Mutations in a minibinder against acylphosphatase

The starting design is a helical minibinder of 77 residues, with no reliably modelled position on its target, acylphosphatase. Every structure and binding outcome here is a prediction from a computed interface, not a measurement.

Target sequence: MAAAAPSNSASGRDGSGSERQTVRASIRGVVQGVFYRAWTKETADSLGLDGWVRNLPDGSVEAVFSGPSSSVDQMLTLSKRGPKSARVEQVDVEPYKDDVGKGFEVKRGKY

Starting design: QLPDLSEPPYEDLYLEFIKELREALAAGGSGQAVFEKYEAKLEEMAEGHYSKNQLRLKKILLEMMRGAVPRQEAAAQ

Co-folded model of the target and the binder:
């Protein structure tokens, strides 16, 4: 059975203790109107990541992921597929310098 | 800050569903009752939203909710 996305609970013990990574991802393709943001929050929560995700006016999705480096790497790998209805064509990643609060948020509002 | 009234808040509904589903499954439940509860909420929320795009979004949401429920034995009945 090709089960749902890995339900890897990364909250708690990741093994790399103090090593953290914060990145900004720009996700392009058919990624709006396909529940990409809700999928992102569900997945980030399961990996114990902080950050946020939002739709941009150009049709892309922007996300910031912060947490254990291995969990962020896993999140980025999963983001290349996203939810079943998405067609992700490109994910660009760069370091993100601003502070990120606790928890993972879906940002809503007009852009 | 008001939600976008031109589109129902389907993403929030999905996230609420997932949270409640996980809680029910952790308590040893099947998840079917949670799905039926949220299916009814979705029908109510989608009332009046009948454009092609709105119907497509509703369908995608239903498929995501169904796919999240473990349904090993439901097919046997």
């Amino acid at each position: 059975m090709a089960a749902a996305a890995p339900s890897n609970s990364a909250s708690g013990r990741d093994g790399s203790g103090s090593e953290r990574q914060t990145v900004r991802a720009s996700i392009r393709g058919v990624v709006q109107g396909v529940f990409y943001r809700a999928w992102t929050k569900e997945t980030a929560d399961s990996l114990g990541l902080d950050g946020w995700v939002r739709n941009l006016p150009d049709g892309s999705v922007e996300a910031v992921f912060s947490g254990p480096s291995s969990s962020v790497d896993q999140m980025l790998t999963l983001s290349k597929r996203g939810p079943k209805s998405a067609r992700v064509e490109q994910v660009d990643v760069e370091p993100y310098k601003d502070d990120v609060g606790k928890g993972f948020e879906v940002k809503r509002g007009k852009y | 800050q008001l939600p976008d009234l031109s589109e129902p808040p389907y993403e929030d509904l999905y996230l609420e569903f997932i949270k409640e589903l996980r809680e029910a499954l952790a308590a040893g439940g099947s998840g079917q009752a949670v799905f039926e509860k949220y299916e009814a909420k979705l029908e109510e929320m989608a009332e009046g939203h009948y454009s092609k795009n709105q119907l497509r979004l509703k369908k995608i949401l239903l498929e995501m909710m169904r796919g999240a429920v473990p349904r090993q034995e439901a097919a046997a009945q």

Each variant is built on the best design so far, called the reference, and replaces it only if predicted to bind better. All mutations are in the binder.

1. According to the prediction, P8D/E43M makes the binder far better at holding the target. A defined pose appears, in which D8 on helix 1 forms salt bridges with target R37 and R108 and lies against the latter. M43, on helix 2, makes no lasting contact. An acid suits this basic patch, although the mutations are not tested separately. Both enter the reference.

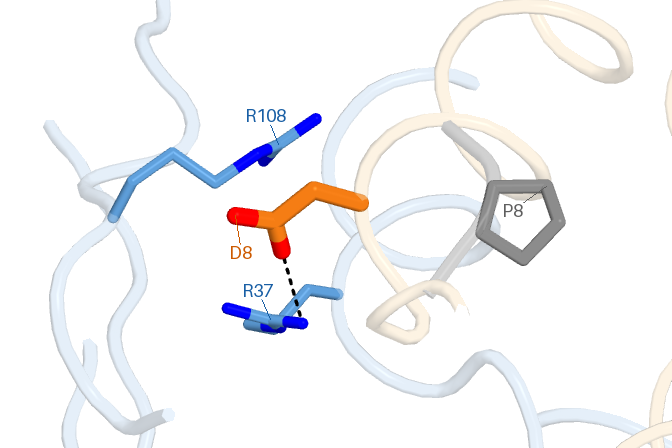
P8D beside target R37 and R108, with the old binder laid onto the new pose; the old side chain is gray, the new one orange and target residues blue. The close-ups each come from a single predicted structure, whose polar contacts are dashed; the text goes by what most predictions agree on, which may be fewer bonds.

2. The L57Y/I60D variant is predicted to bind far less tightly than the reference. On helix 3, Y57 keeps the contact with target F35 and adds G33, but D60 only grazes F35 and S85, against which I60 rests. The pose shifts, and binder E7 loses its hydrogen bonds to the target backbone. A charge is probably a poor replacement for hydrocarbon beside the F35 ring, though the tyrosine may share responsibility.

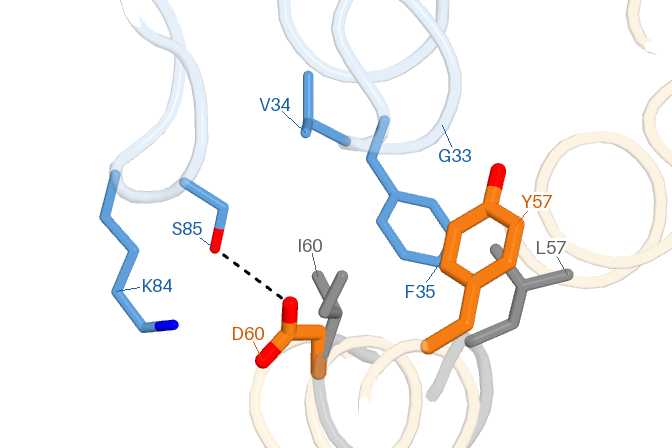
L57Y/I60D near target G33, F35 and S85.

3. Modelling suggests that with E11Y the binder loses much of its affinity. E11, on helix 1, pairs with target R37 and R108, touches F35 and hydrogen-bonds to the backbone of A38. Y11 lies against target A38, V106 and R108 without these polar bonds. The pose shifts and binder D8 parts from target R108, suggesting that the ring is too bulky here.

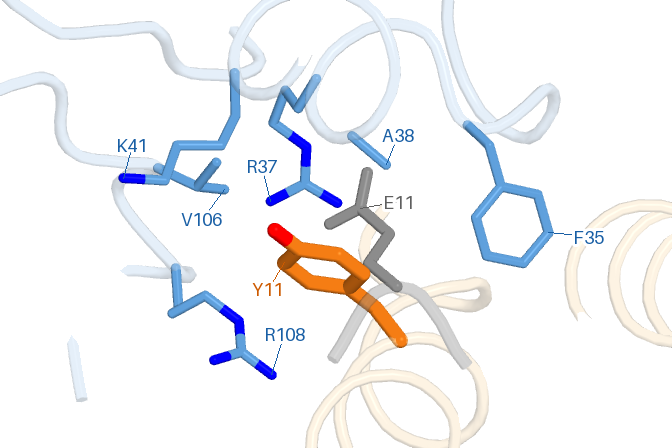
E11Y among target R37, A38, V106 and R108.

4. Checked in silico, E11H/I60M looks like a large downgrade. H11 hydrogen-bonds to target R37 but gives up the salt bridges and the contact with A38. M60 keeps the isoleucine's partners and adds target V34. Binder E7 loses its bond to the target F35 backbone, and binder D8 its bridge to target R108. A ring at position 11 may again disturb its neighbours, but the methionine's effect cannot be separated.

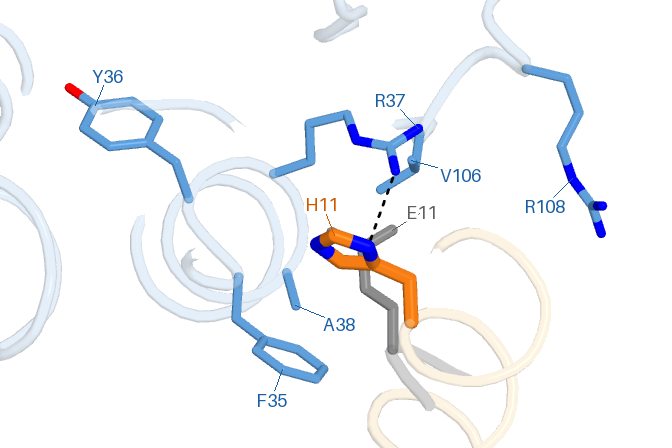
E11H near target F35, R37 and A38.

5. Once E7R is in the sequence, expected affinity is far lower. E7, on helix 1, hydrogen-bonds to the backbone of target loop residues G33 and F35 and pairs with R37. With arginine, no reliable pose remains. A carboxylate can accept hydrogen bonds from backbone amides, whereas arginine cannot, and its charge would probably repel target R37.

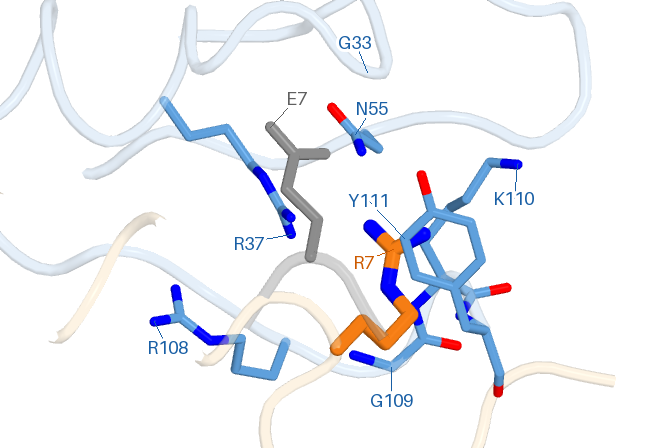
E7R laid onto the earlier pose, near target G33, R37 and N55.

6. The model suggests that E11T leaves affinity higher than before. T11 simply rests on target A38, giving up the glutamate's salt bridges and backbone hydrogen bond, while binder D8 gains a bond to the backbone of target G109. The contacts alone do not explain the improvement; a compact side chain may let helix 1 settle more comfortably. E11T joins the reference.

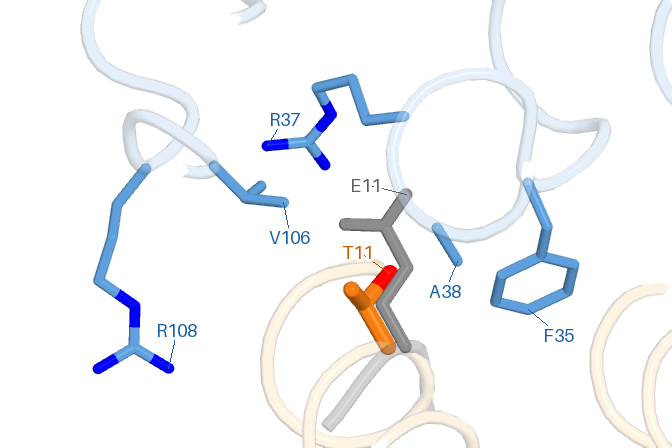
E11T near target R37, A38 and R108.

7. By prediction, D8T/D12E makes the binder far worse at holding the target. D8 pairs with target R37, lies against R108 and bonds to the G109 backbone, whereas T8 hardly reaches either arginine. Nearby on helix 1, E12 keeps the salt bridge that D12 makes with target R108. The missing charge at position 8 is therefore the likelier cause.

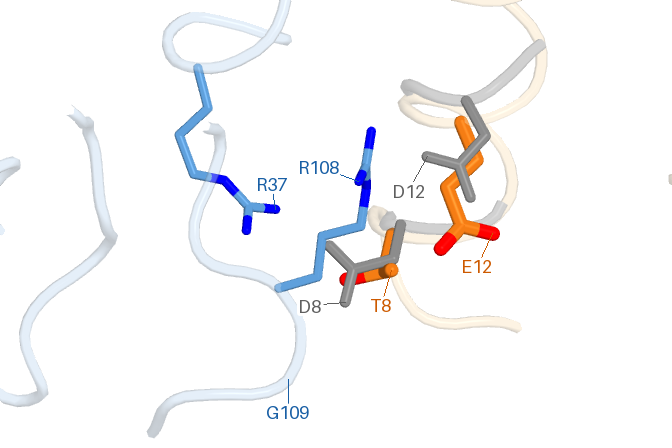
D8T/D12E beside target R37, R108 and G109.

8. The modelled complex with E7W/R22V is far weaker than that with the reference, and has no dependable pose. Tryptophan removes the carboxylate that binds the backbone of target G33 and F35. Farther along helix 1, valine lacks the reach and donor groups with which R22 binds the backbone of target E42. Either loss could be responsible.

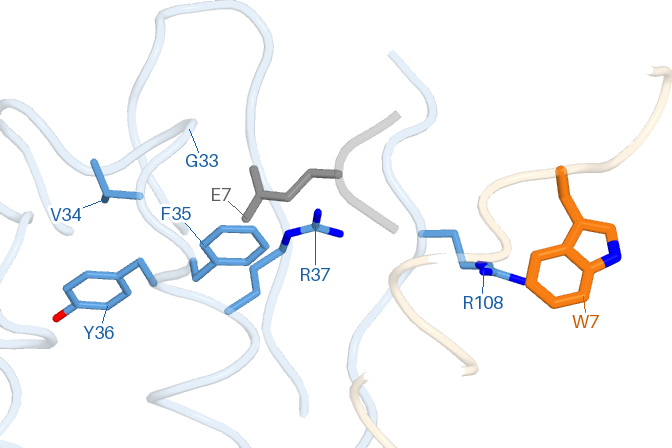
E7W laid onto the earlier pose, near target G33, F35 and R37.

9. Modelling indicates a large loss of affinity upon D8S/D12L. In the reference, D8 pairs with target R37 and D12 with target R108. The variant removes both charges and finds no settled position, which suggests that this basic patch needs acidic partners.

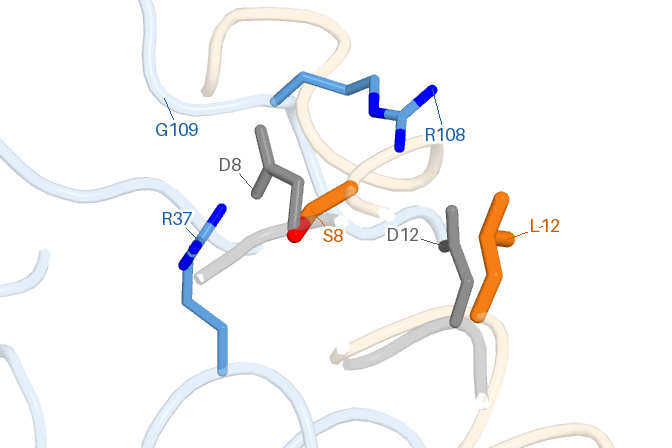
D8S/D12L laid onto the earlier pose, beside target R37, R108 and G109.

10. In silico, Y10F/M64G appears to be a major step down. F10, on helix 1, touches target F35 as the tyrosine does, but G64, on helix 3, loses the methionine's contact with that ring. Binder E7 also slips off target F35, and binder Y14 off target E42. Glycine removes nonpolar surface and tends to loosen helices, making it the more plausible cause, though it is not tested alone.

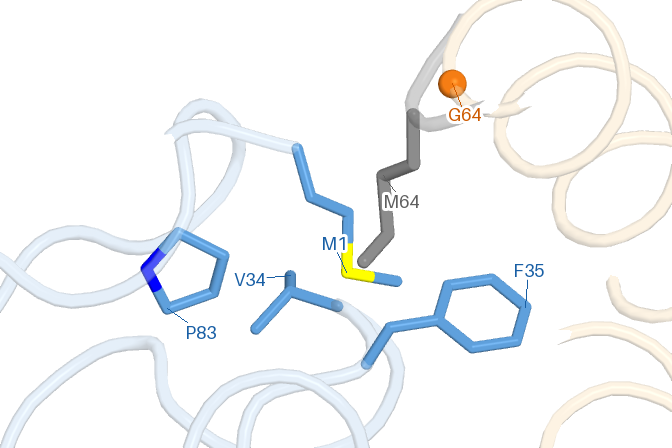
M64G near target V34, F35 and P83.

11. With T11E/L57Y in place, affinity is expected to be lower. The restored glutamate regains its salt bridges with target R37 and R108, and Y57 touches target G33 as well as F35. Binder D8, however, loses its bond to the target G109 backbone. The result agrees with the earlier preference for threonine and leaves the tyrosine's own effect uncertain.

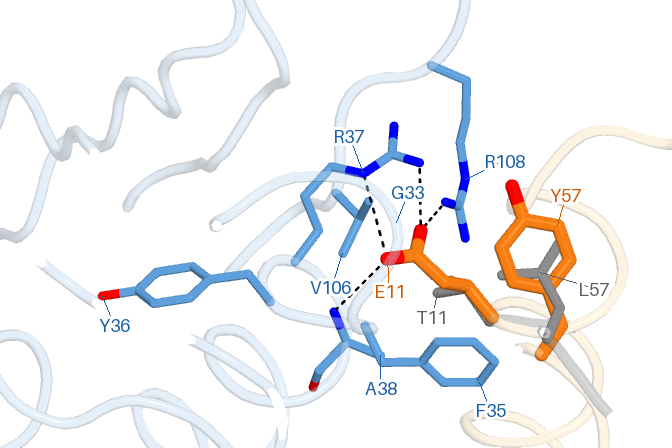
T11E/L57Y near target G33, F35, R37 and R108.

12. The model puts affinity higher with E63D/P70V, both on helix 3. E63 has no lasting partner, but the shorter D63 forms a salt bridge with target K84. Neither proline nor valine at position 70 holds the target, yet binder R71 and Q72 now engage target E42. Removing proline may reposition the end of the helix, so either mutation could contribute. Both are carried forward.

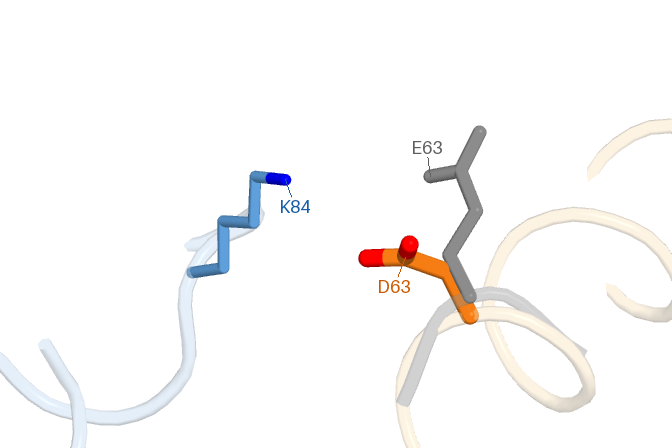
E63D beside target K84.

13. According to the prediction, E7L/R71D makes the binder worse at holding the target. L7 still touches target F35 but cannot hydrogen-bond to the loop backbone. D71 loses the arginine's contact with target A4 and its salt bridge with E42, which an acid would tend to repel. The bridge from binder D63 to target K84 also disappears.

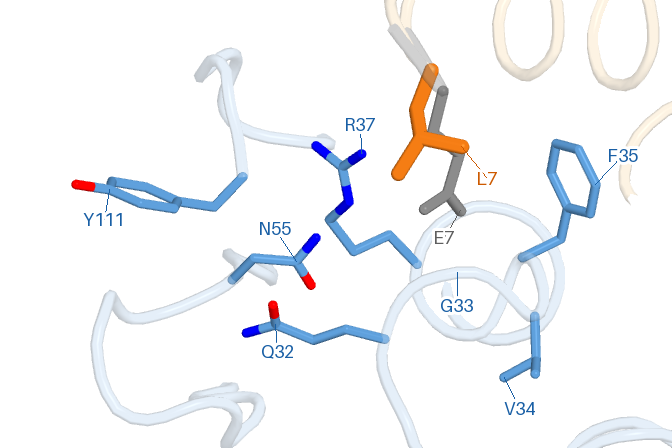
E7L near target G33, F35 and R37.

14. The R22L variant is computed to bind far less tightly than the reference. R22 hydrogen-bonds to target S46 and the backbone of E42, and leucine leaves the binder without a reliable pose. This single mutation suggests that a long hydrogen-bond donor secures this end of helix 1.

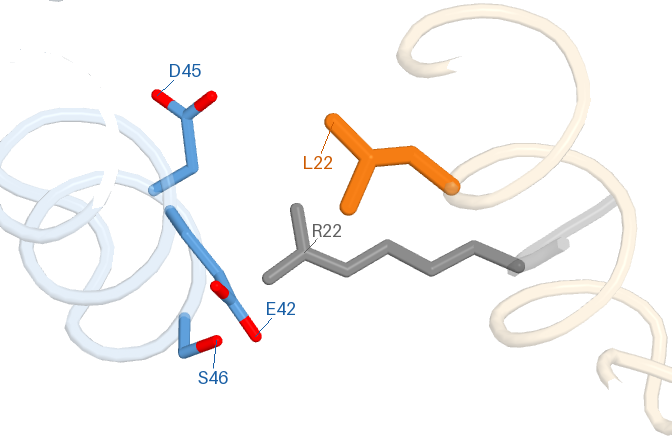
R22L laid onto the earlier pose, beside target E42, D45 and S46.

15. Modelling suggests that L61Y costs the binder much of its affinity. L61, on helix 3, rests against target F35, whereas Y61 meets target D45 and S46 in a different pose altogether. The larger ring probably cannot fit among the side chains surrounding target F35.

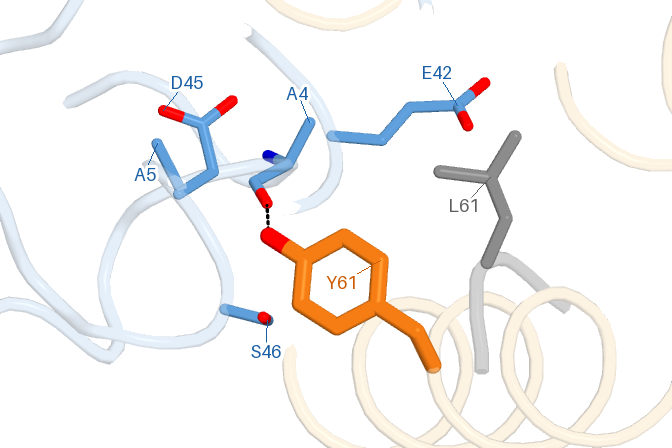
L61Y near target E42, D45 and S46, with the old binder laid onto the new pose.

16. Evaluated in silico, E7H/D63T looks like a large downgrade. H7 touches target G33 but lacks the glutamate's backbone bonds, and T63 loses the salt bridge to target K84. Binder I60 also leaves target S85. New contacts from binder D8 to target R108 and binder M64 to target W39 apparently do not compensate.

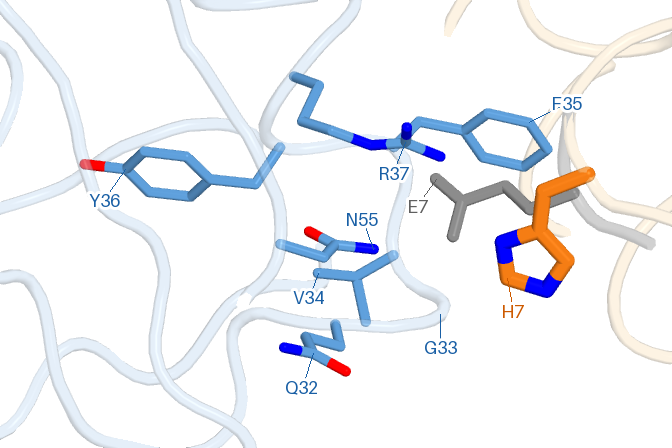
E7H near target G33, F35 and R37.

The best design is variant 12, which carries P8D/E11T/E43M/E63D/P70V. It has a confidently modelled interface and is predicted to bind far better than the start.

Final design: QLPDLSEDPYTDLYLEFIKELREALAAGGSGQAVFEKYEAKLMEMAEGHYSKNQLRLKKILLDMMRGAVVRQEAAAQ

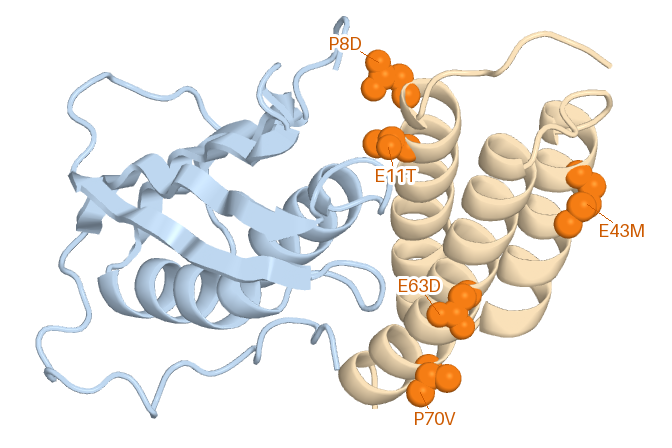
The final complex, with the target pale blue, the binder pale orange and side chains that differ from the start as orange spheres.

The predictions favor a binder that surrounds target F35 with hydrophobic side chains, here Y10, L57, I60, L61 and M64, and borders them with matched polar groups. Binder E7 supplies a carboxylate for the backbone of target G33 and F35, while acids at binder positions 8 and 12 meet target R37 and R108. Between these acids, a compact threonine at position 11 suits target A38. Binder Y14, L15 and I18 cover the target helix from A38 to E42, and binder R22 donates hydrogen bonds to target E42 and S46. On helix 3, binder D63 pairs with target K84, and binder R71 and Q72 engage target E42.

The predictions disfavor replacing binder E7 or R22, neutralizing D8, or placing rings at positions 11 and 61. On the evidence of paired mutations only, they also argue against an acid at 60 or 71 and glycine at 64. At position 11, a close fit appears to matter more than additional salt bridges.